# Substitutions in a nanobody against proteasome assembly chaperone 3

The starting design is a 126-residue nanobody modelled against a largely helical surface of proteasome assembly chaperone 3 from Candidatus Lokiarchaeota archaeon. All structures and binding effects here are computed, not measured.

Target sequence: MKAIIERSKQLDKIKIHISIFTLHKSYLVLISDQETMGIGNVTLGIPPSIEGMKVSAATHQLFGVQQKILSNIIVEKISSFFNAPVLLLLFLKSISDDQEISKPLILFLNEILIDIPKNGNI

Starting nanobody: QVQLQESGGGLVAAGGSLRLSCAASGNINSNWIFGWYRQAPGKERELVASIFSGAIIDYADSVKGRFTISRDNAKNTVYLAMASLKPEDTAVYYCAAVEFLKTSLDWDEPEAYDYWGQGTQVTVSS

Predicted starting complex, target first:
Amino acid sequence: MKAIIERSKQLDKIKIHISIFTLHKSYLVLISDQETMGIGNVTLGIPPSIEGMKVSAATHQLFGVQQKILSNIIVEKISSFFNAPVLLLLFLKSISDDQEISKPLILFLNEILIDIPKNGNI
Amino acid sequence: QVQLQESGGGLVAAGGSLRLSCAASGNINSNWIFGWYRQAPGKERELVASIFSGAIIDYADSVKGRFTISRDNAKNTVYLAMASLKPEDTAVYYCAAVEFLKTSLDWDEPEAYDYWGQGTQVTVSS
């Protein structure tokens, strides 16, 4: 299992770490505000099946009691970007509420995704 | 396509309250970001508030504690409740929208938004 991105950014009072790994036709994403990664919230994002149909990506909360909304937002963005299944582990301990850093975190994610070649081949 | 229509503007005395509405039509869902912007004469358009997913909400410092943005997904309508209004809140208020999955821009920036309403005038008298 090889990381394609490992980035960190100071967002106000906390440091966020984002790692993206390739799996077979899928991705594992780890996001944490801690130096050590934990399980946290586990969410599966599934890209829409499209043959001329407009379908939103599906998300499935698999584990965790915190950050459900933020987890869904993040995994939906990434699964749509890669057009592939994404397993997200979101481990945030310094935050009791996802609202304070949610937008800065999403913007950081957007910066990371811009740097990734979309499908390697046209 | 998406169309946005603001309503609820008008003349109000300082210290008063007003509620703006932005009705959205077209293929809109929870994955859309909405913003309220305002532009006073001779000034640049500035963010007032934004809402995404009903949970990611941001306010300009000048309106925090006085304004509240909210969204009714069933009616495809975004609201801006304005309280403790001041003369410096006088401006044309614009509703804007963009699809989250298709933007990588910071939605504090007006360039991030693909759709704009025509604006509604708010005038706060002394």

Residues are numbered sequentially along each chain, not by an antibody scheme.

The binder's third loop, CDR3, supplies most of the interface. Its Phe100 lies against target Ile73, Lys77 and Ile106, its Leu101 against target Glu76, Lys77 and Ser80, and its Trp107 against target Lys103, Ile106 and Leu107. From CDR2, Phe52 meets target Ile73, and Ile56 meets target Ser102 and Lys103. Three binder aspartates, Asp58, Asp106 and Asp108, form salt bridges with target Lys103, while Asn31 in CDR1 hydrogen-bonds to target Glu76.

Each variant is made from, and compared with, the best design so far, called the working design.

Variant 1. Introducing Phe52→Thr, Ala55→Val, Asp58→Asn and Thr103→Ser into the binder greatly decreases its predicted affinity. The variant cannot be placed reliably, so its contacts are unknown. Removing the ring beside target Ile73 and a charge paired with target Lys103 could both cost something, but the effects cannot be separated. The starting design stays.

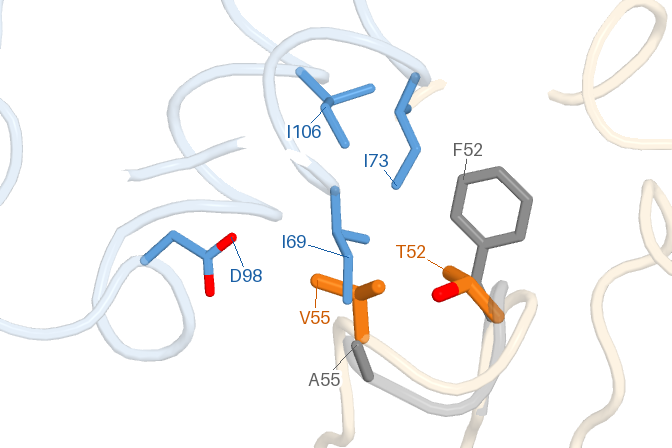
Ala55→Val and Phe52→Thr, laid onto the earlier design's pose, with old side chains gray, new ones orange, and target Ile69, Ile73, Asp98 and Ile106 blue. Only one of the repeated predictions is pictured each time, with dashes for its possible hydrogen bonds; some don't hold up in repeat predictions, and the text doesn't count them.

Variant 2. Ala55→Pro with Leu101→Lys: predicted binding deteriorates versus the working design. Pro55 rests on target Ile69, and the backbone hydrogen bond to target Gln99 passes from binder position 55 to Ile57. Lys101 keeps target Ser80 but loses leucine's contacts with Glu76 and Lys77, perhaps because a positive side chain sits poorly beside another lysine. Neither substitution is kept.

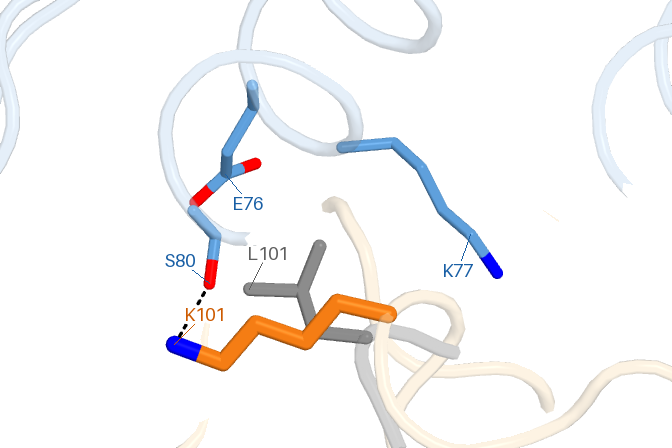
Leu101→Lys with target Glu76, Lys77 and Ser80.

Variant 3. When introduced into this binder, Ser53→Trp and Phe100→Val severely impair predicted binding, and both are dropped. No dependable pose emerges. Ser53 only grazes target Ile69 and Ile73, yet tryptophan may be too bulky there, and valine may be too short to span the surface under Phe100.

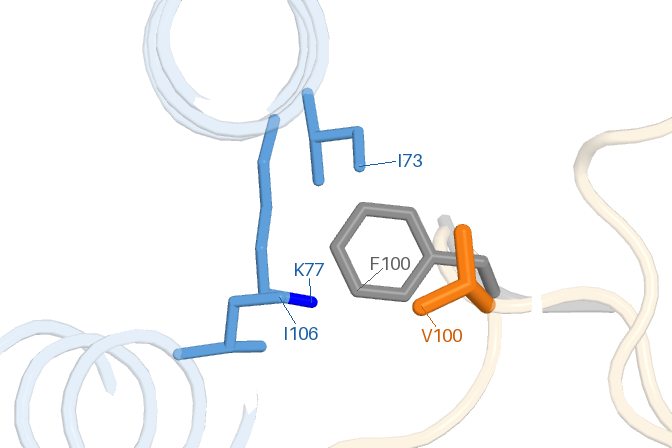
Phe100→Val with target Ile73, Lys77 and Ile106.

Variant 4. Taken as a pair, Phe52→Leu and Asp106→Asn may well tighten binding, according to the prediction. Leu52 only brushes target Ile73 and Ile106. Asn106 stays against target Leu107 but gives up the salt bridge to Lys103, against which binder Asp58 now also packs. That lysine may not need three acidic partners, though the contacts do not clearly explain the gain. This becomes the working design.

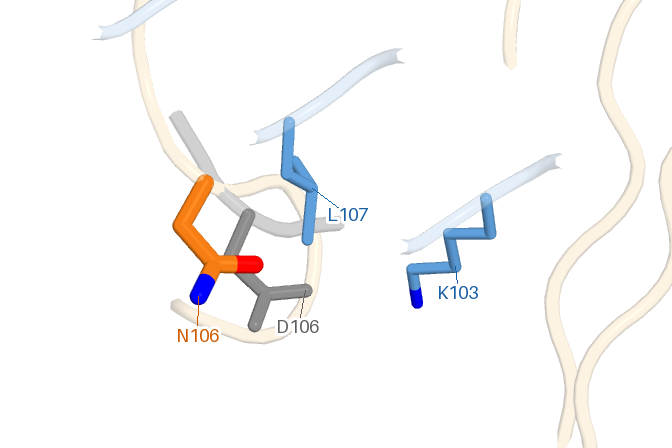
Asp106→Asn with target Lys103 and Leu107.

Variant 5. With Ser53→Met, Asp58→Asn, Ser104→Ile and Asn106→Gly, computed affinity is seemingly far lower than the working design's. The variant's placement is uncertain. Neutralizing Asp58 takes another salt-bridge partner from target Lys103, and glycine has no side chain to offer target Leu107. Either could contribute, and all four substitutions are discarded.

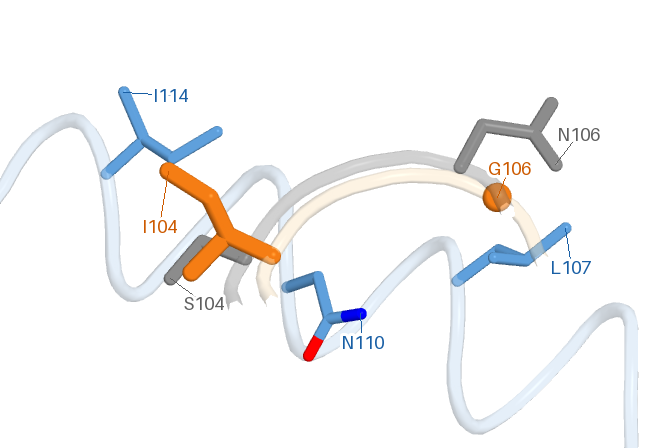
Ser104→Ile and Asn106→Gly with target Leu107, Asn110 and Ile114.

Variant 6. With Ser30→Asp, Trp32→Phe, Leu101→Asp and Ser104→Ile, affinity is expected to sink far below the working design's, and none is retained. There is no trustworthy pose to inspect. In the working design, binder Ser30 and Trp32 have no consistent target contact, whereas Leu101 lies against target Glu76. An aspartate there plausibly trades packing for charge repulsion.

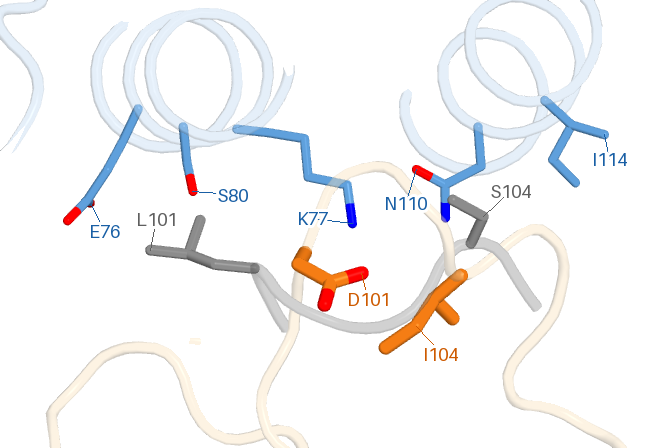
Leu101→Asp and Ser104→Ile, laid onto the earlier design's pose, with target Glu76, Lys77, Ser80, Asn110 and Ile114.

Variant 7. Introducing Asp108→Ser leaves predicted affinity essentially unchanged. The salt bridge to target Lys103 becomes a hydrogen bond to the same residue. With binder Asp58 still supplying a negative charge, a neutral polar partner appears sufficient here. The working design keeps Asp108.

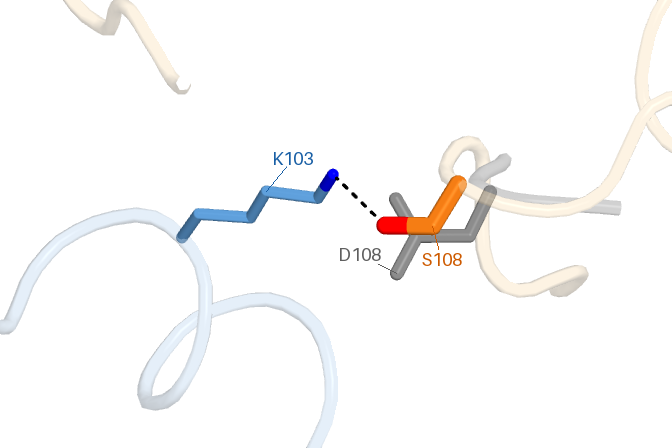
Asp108→Ser with target Lys103.

Variant 8. Ala55→Met with Phe100→Leu: modelled binding weakens, and the pair is set aside. Methionine touches target Ile69, as alanine does in the working design. Leu100 retains target Ile73 and the backbone hydrogen bond to Lys77, but no longer packs against Lys77 or Ile106. Binder Ile56 and Asp58 also lose packing, against target Ile73 and Lys103 respectively. This thinner interface probably accounts for the decline.

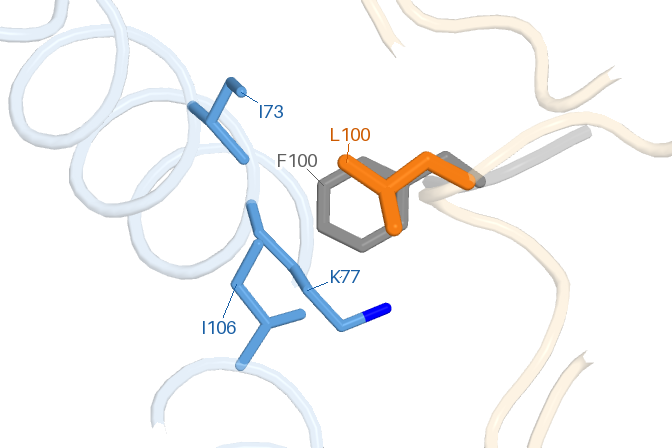
Phe100→Leu with target Ile73, Lys77 and Ile106.

Variant 9. When introduced into this binder, Asn31→Lys has no appreciable effect on predicted binding. Lysine replaces the hydrogen bond to target Glu76 with packing and a salt bridge. Pairing charges means shedding water and restraining a flexible side chain, costs that may cancel the attraction. Asn31 stays.

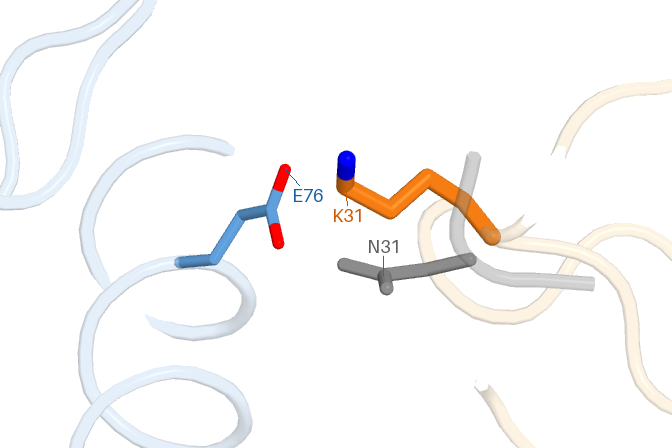
Asn31→Lys with target Glu76.

Variant 10. Taken together, Phe100→Leu, Lys102→Val, Ser104→Ile and Asn106→Asp are predicted to make binding far less tight, so the working design stands. No pose is secure enough to interpret. Leu100 may forfeit packing as in variant 8, and so many changes within CDR3 could also alter the loop's shape.

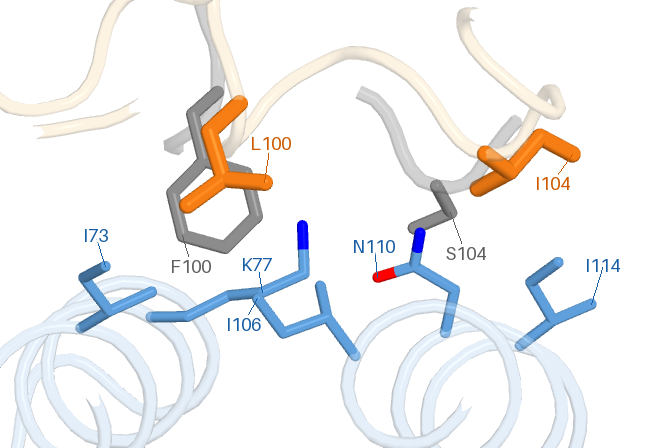
Phe100→Leu and Ser104→Ile with target Ile73, Lys77, Ile106, Asn110 and Ile114.

Variant 11. With Leu52→Phe, Ala55→Ile, Ser104→Asn and Asn106→Asp, predicted affinity seems about the same. The two reversions restore Phe52's contact with target Ile73 and Asp106's salt bridge to target Lys103. Ile55 stays on target Ile69, while Asn104 keeps target Ile114, reaches Asn110 and hydrogen-bonds to Lys77. However, binder Ile56 and Asp58 lose the same packing as in variant 8. Gains and losses may balance, and nothing is carried forward.

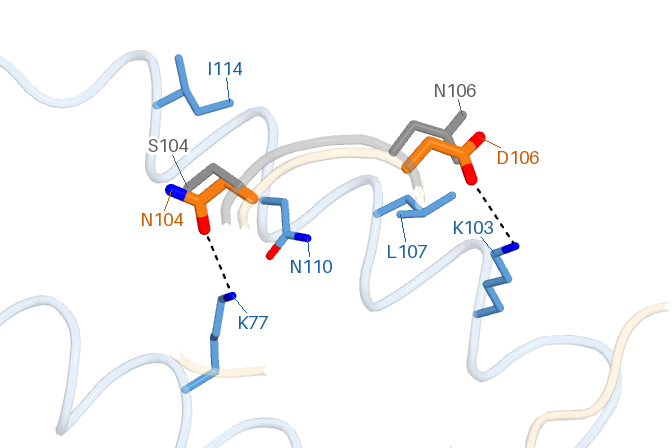
Ser104→Asn and Asn106→Asp with target Lys77, Lys103, Leu107, Asn110 and Ile114.

Variant 12. The Ser104→Leu variant's affinity is expected to rise above the working design's. Serine packs only against target Ile114, whereas leucine also reaches Phe81, Asn110 and Leu113. Covering this mostly nonpolar patch between helices is the likely benefit. Isoleucine here appears in three much poorer variants, but always with other substitutions, so its different branching cannot be blamed with confidence. Leu104 joins the working design.

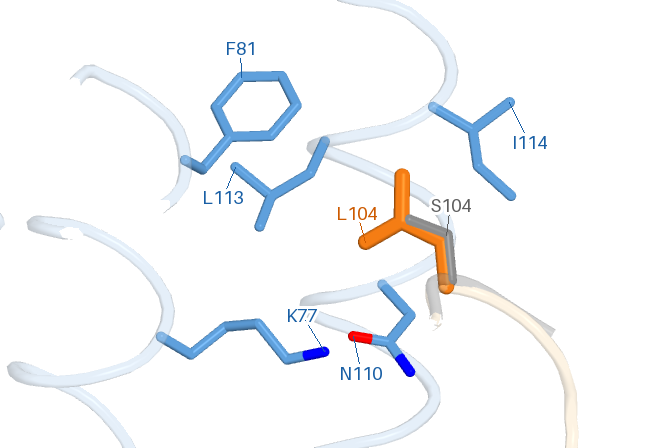
Ser104→Leu with target Lys77, Phe81, Asn110, Leu113 and Ile114.

Variant 13. Introducing Phe100→Asn decreases predicted affinity. Asparagine keeps the backbone hydrogen bond to target Lys77 and adds one through its side chain, but the ring's packing against target Ile73, Lys77 and Ile106 disappears. In this setting the new bond apparently does not repay that loss, and the variant is dropped.

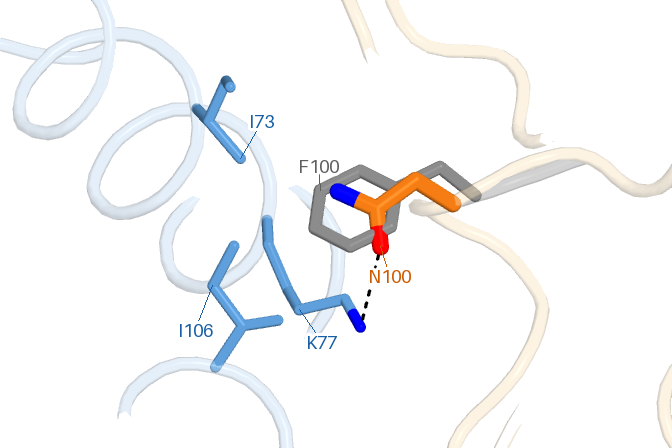
Phe100→Asn with target Ile73, Lys77 and Ile106.

Variant 14. Phe100→Leu: computed binding deteriorates versus the working design, which is retained. As in variant 8, leucine holds target Ile73 and the backbone hydrogen bond but loses packing against target Lys77 and Ile106. Now isolated, the substitution suggests that being hydrophobic is not enough to replace the ring's reach.

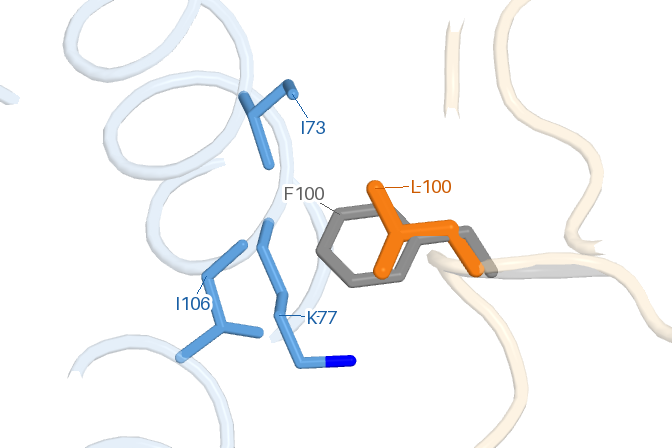
Phe100→Leu with target Ile73, Lys77 and Ile106.

Variant 15. When introduced together, Leu52→Phe, Ile56→Met, Asn106→Val and Trp107→Tyr sharply impair predicted binding, and none is kept. The variant finds no convincing placement. In the working design, binder Ile56 and Trp107 between them cover target Ile73, Ser102, Lys103, Ile106 and Leu107, so reshaping both may disturb a broad area of fit.

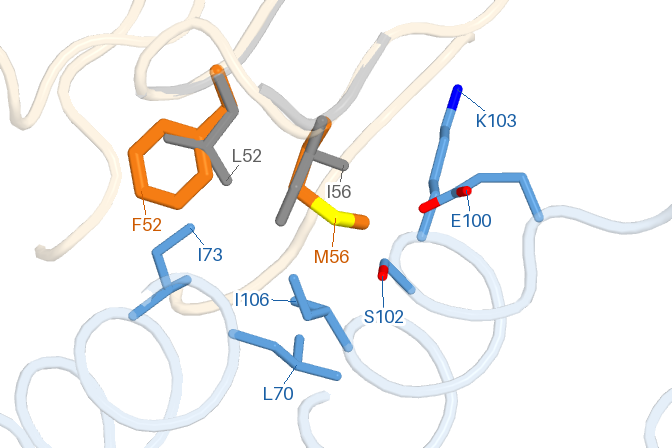
Ile56→Met and Leu52→Phe, laid onto the earlier design's pose, with target Leu70, Ile73, Glu100, Ser102, Lys103 and Ile106.

Variant 16. Taken as a set, Asn29→Phe, Ala55→Val, Glu99→Asn and Phe100→Asn may well give tighter binding, as modelled. Asn100 makes both hydrogen bonds to target Lys77 seen in variant 13 and now also packs against it. Binder Asn31 gains packing against target Ile73 and a hydrogen bond to its backbone, while Val55 stays on target Ile69. Binder positions 29 and 99 have no persistent target contact before or after. Since Phe100→Asn alone is unfavorable, one or more of its companions presumably compensates, perhaps by shifting the loops. All four enter the working design.

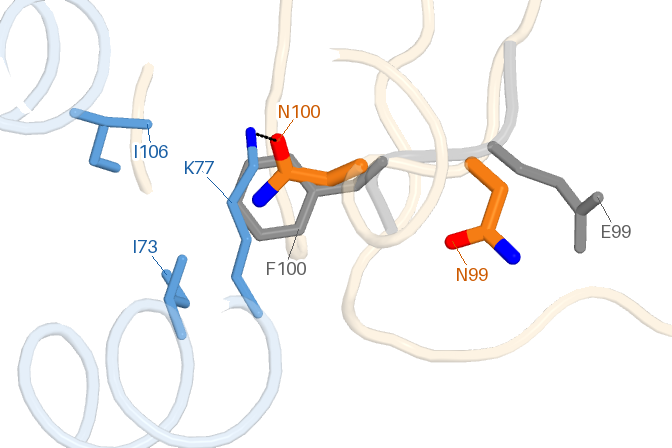
Phe100→Asn and Glu99→Asn with target Ile73, Lys77 and Ile106.

Variant 17. Seemingly, the Asn31→Asp variant's predicted affinity is far lower than the working design's. Aspartate has nearly asparagine's shape but cannot donate side-chain hydrogen bonds. The bonds to target Glu76 and the Ile73 backbone vanish, as does this residue's packing on Ile73, and a negative charge now sits near Glu76. Binder Asn100 also loses packing against target Lys77, although binder Leu52 settles onto target Ile73. Lost bonds and repulsion probably dominate, and Asn31 is retained.

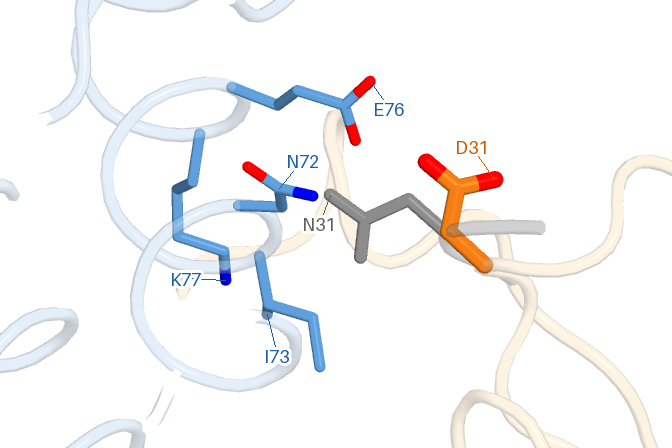
Asn31→Asp with target Asn72, Ile73, Glu76 and Lys77.

The best design overall is variant 16, which carries Asn29→Phe, Phe52→Leu, Ala55→Val, Glu99→Asn, Phe100→Asn, Ser104→Leu and Asp106→Asn. Its predicted binding is far better than the starting design's, and its interface is modelled with confidence.

Final nanobody: QVQLQESGGGLVAAGGSLRLSCAASGNIFSNWIFGWYRQAPGKERELVASILSGVIIDYADSVKGRFTISRDNAKNTVYLAMASLKPEDTAVYYCAAVNNLKTLLNWDEPEAYDYWGQGTQVTVSS

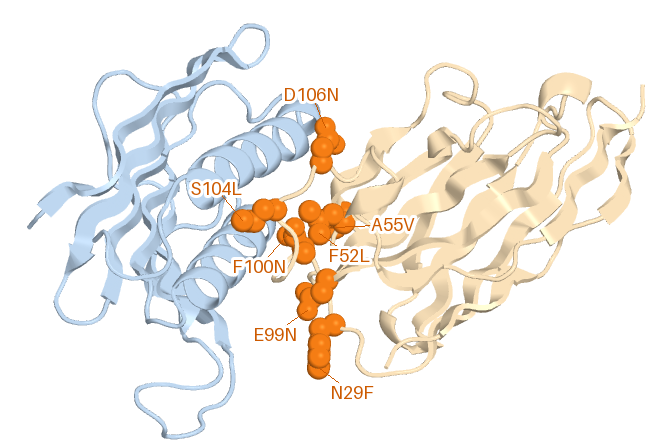
The whole final complex, with the target pale blue, the binder pale orange, and side chains that differ from the start as orange spheres.

The predictions favor a binder that covers the target's helices with nonpolar side chains. The clearest case is leucine at binder position 104, against target Asn110, Leu113 and Ile114. Binder Val55 and Ile56 cover target Ile69 and Ile73, Leu101 lies across target Glu76, Lys77 and Ser80, and Trp107 covers target Lys103, Ile106 and Leu107, though none of these four positions is tested alone.

Among polar contacts, the predictions favor a hydrogen-bond donor at binder position 31, facing target Glu76. Target Lys103 is served by binder Asp58 and Asp108, with serine tolerated at 108 and no charge apparently required at 106. Binder position 100 suits either phenylalanine or, alongside the other substitutions of variant 16, an asparagine that bonds to and packs against target Lys77.

They disfavor an acid at binder position 31, leucine or asparagine as a lone substitution at 100 and, less certainly, a charge at 101 or the loss of Asp58's charge.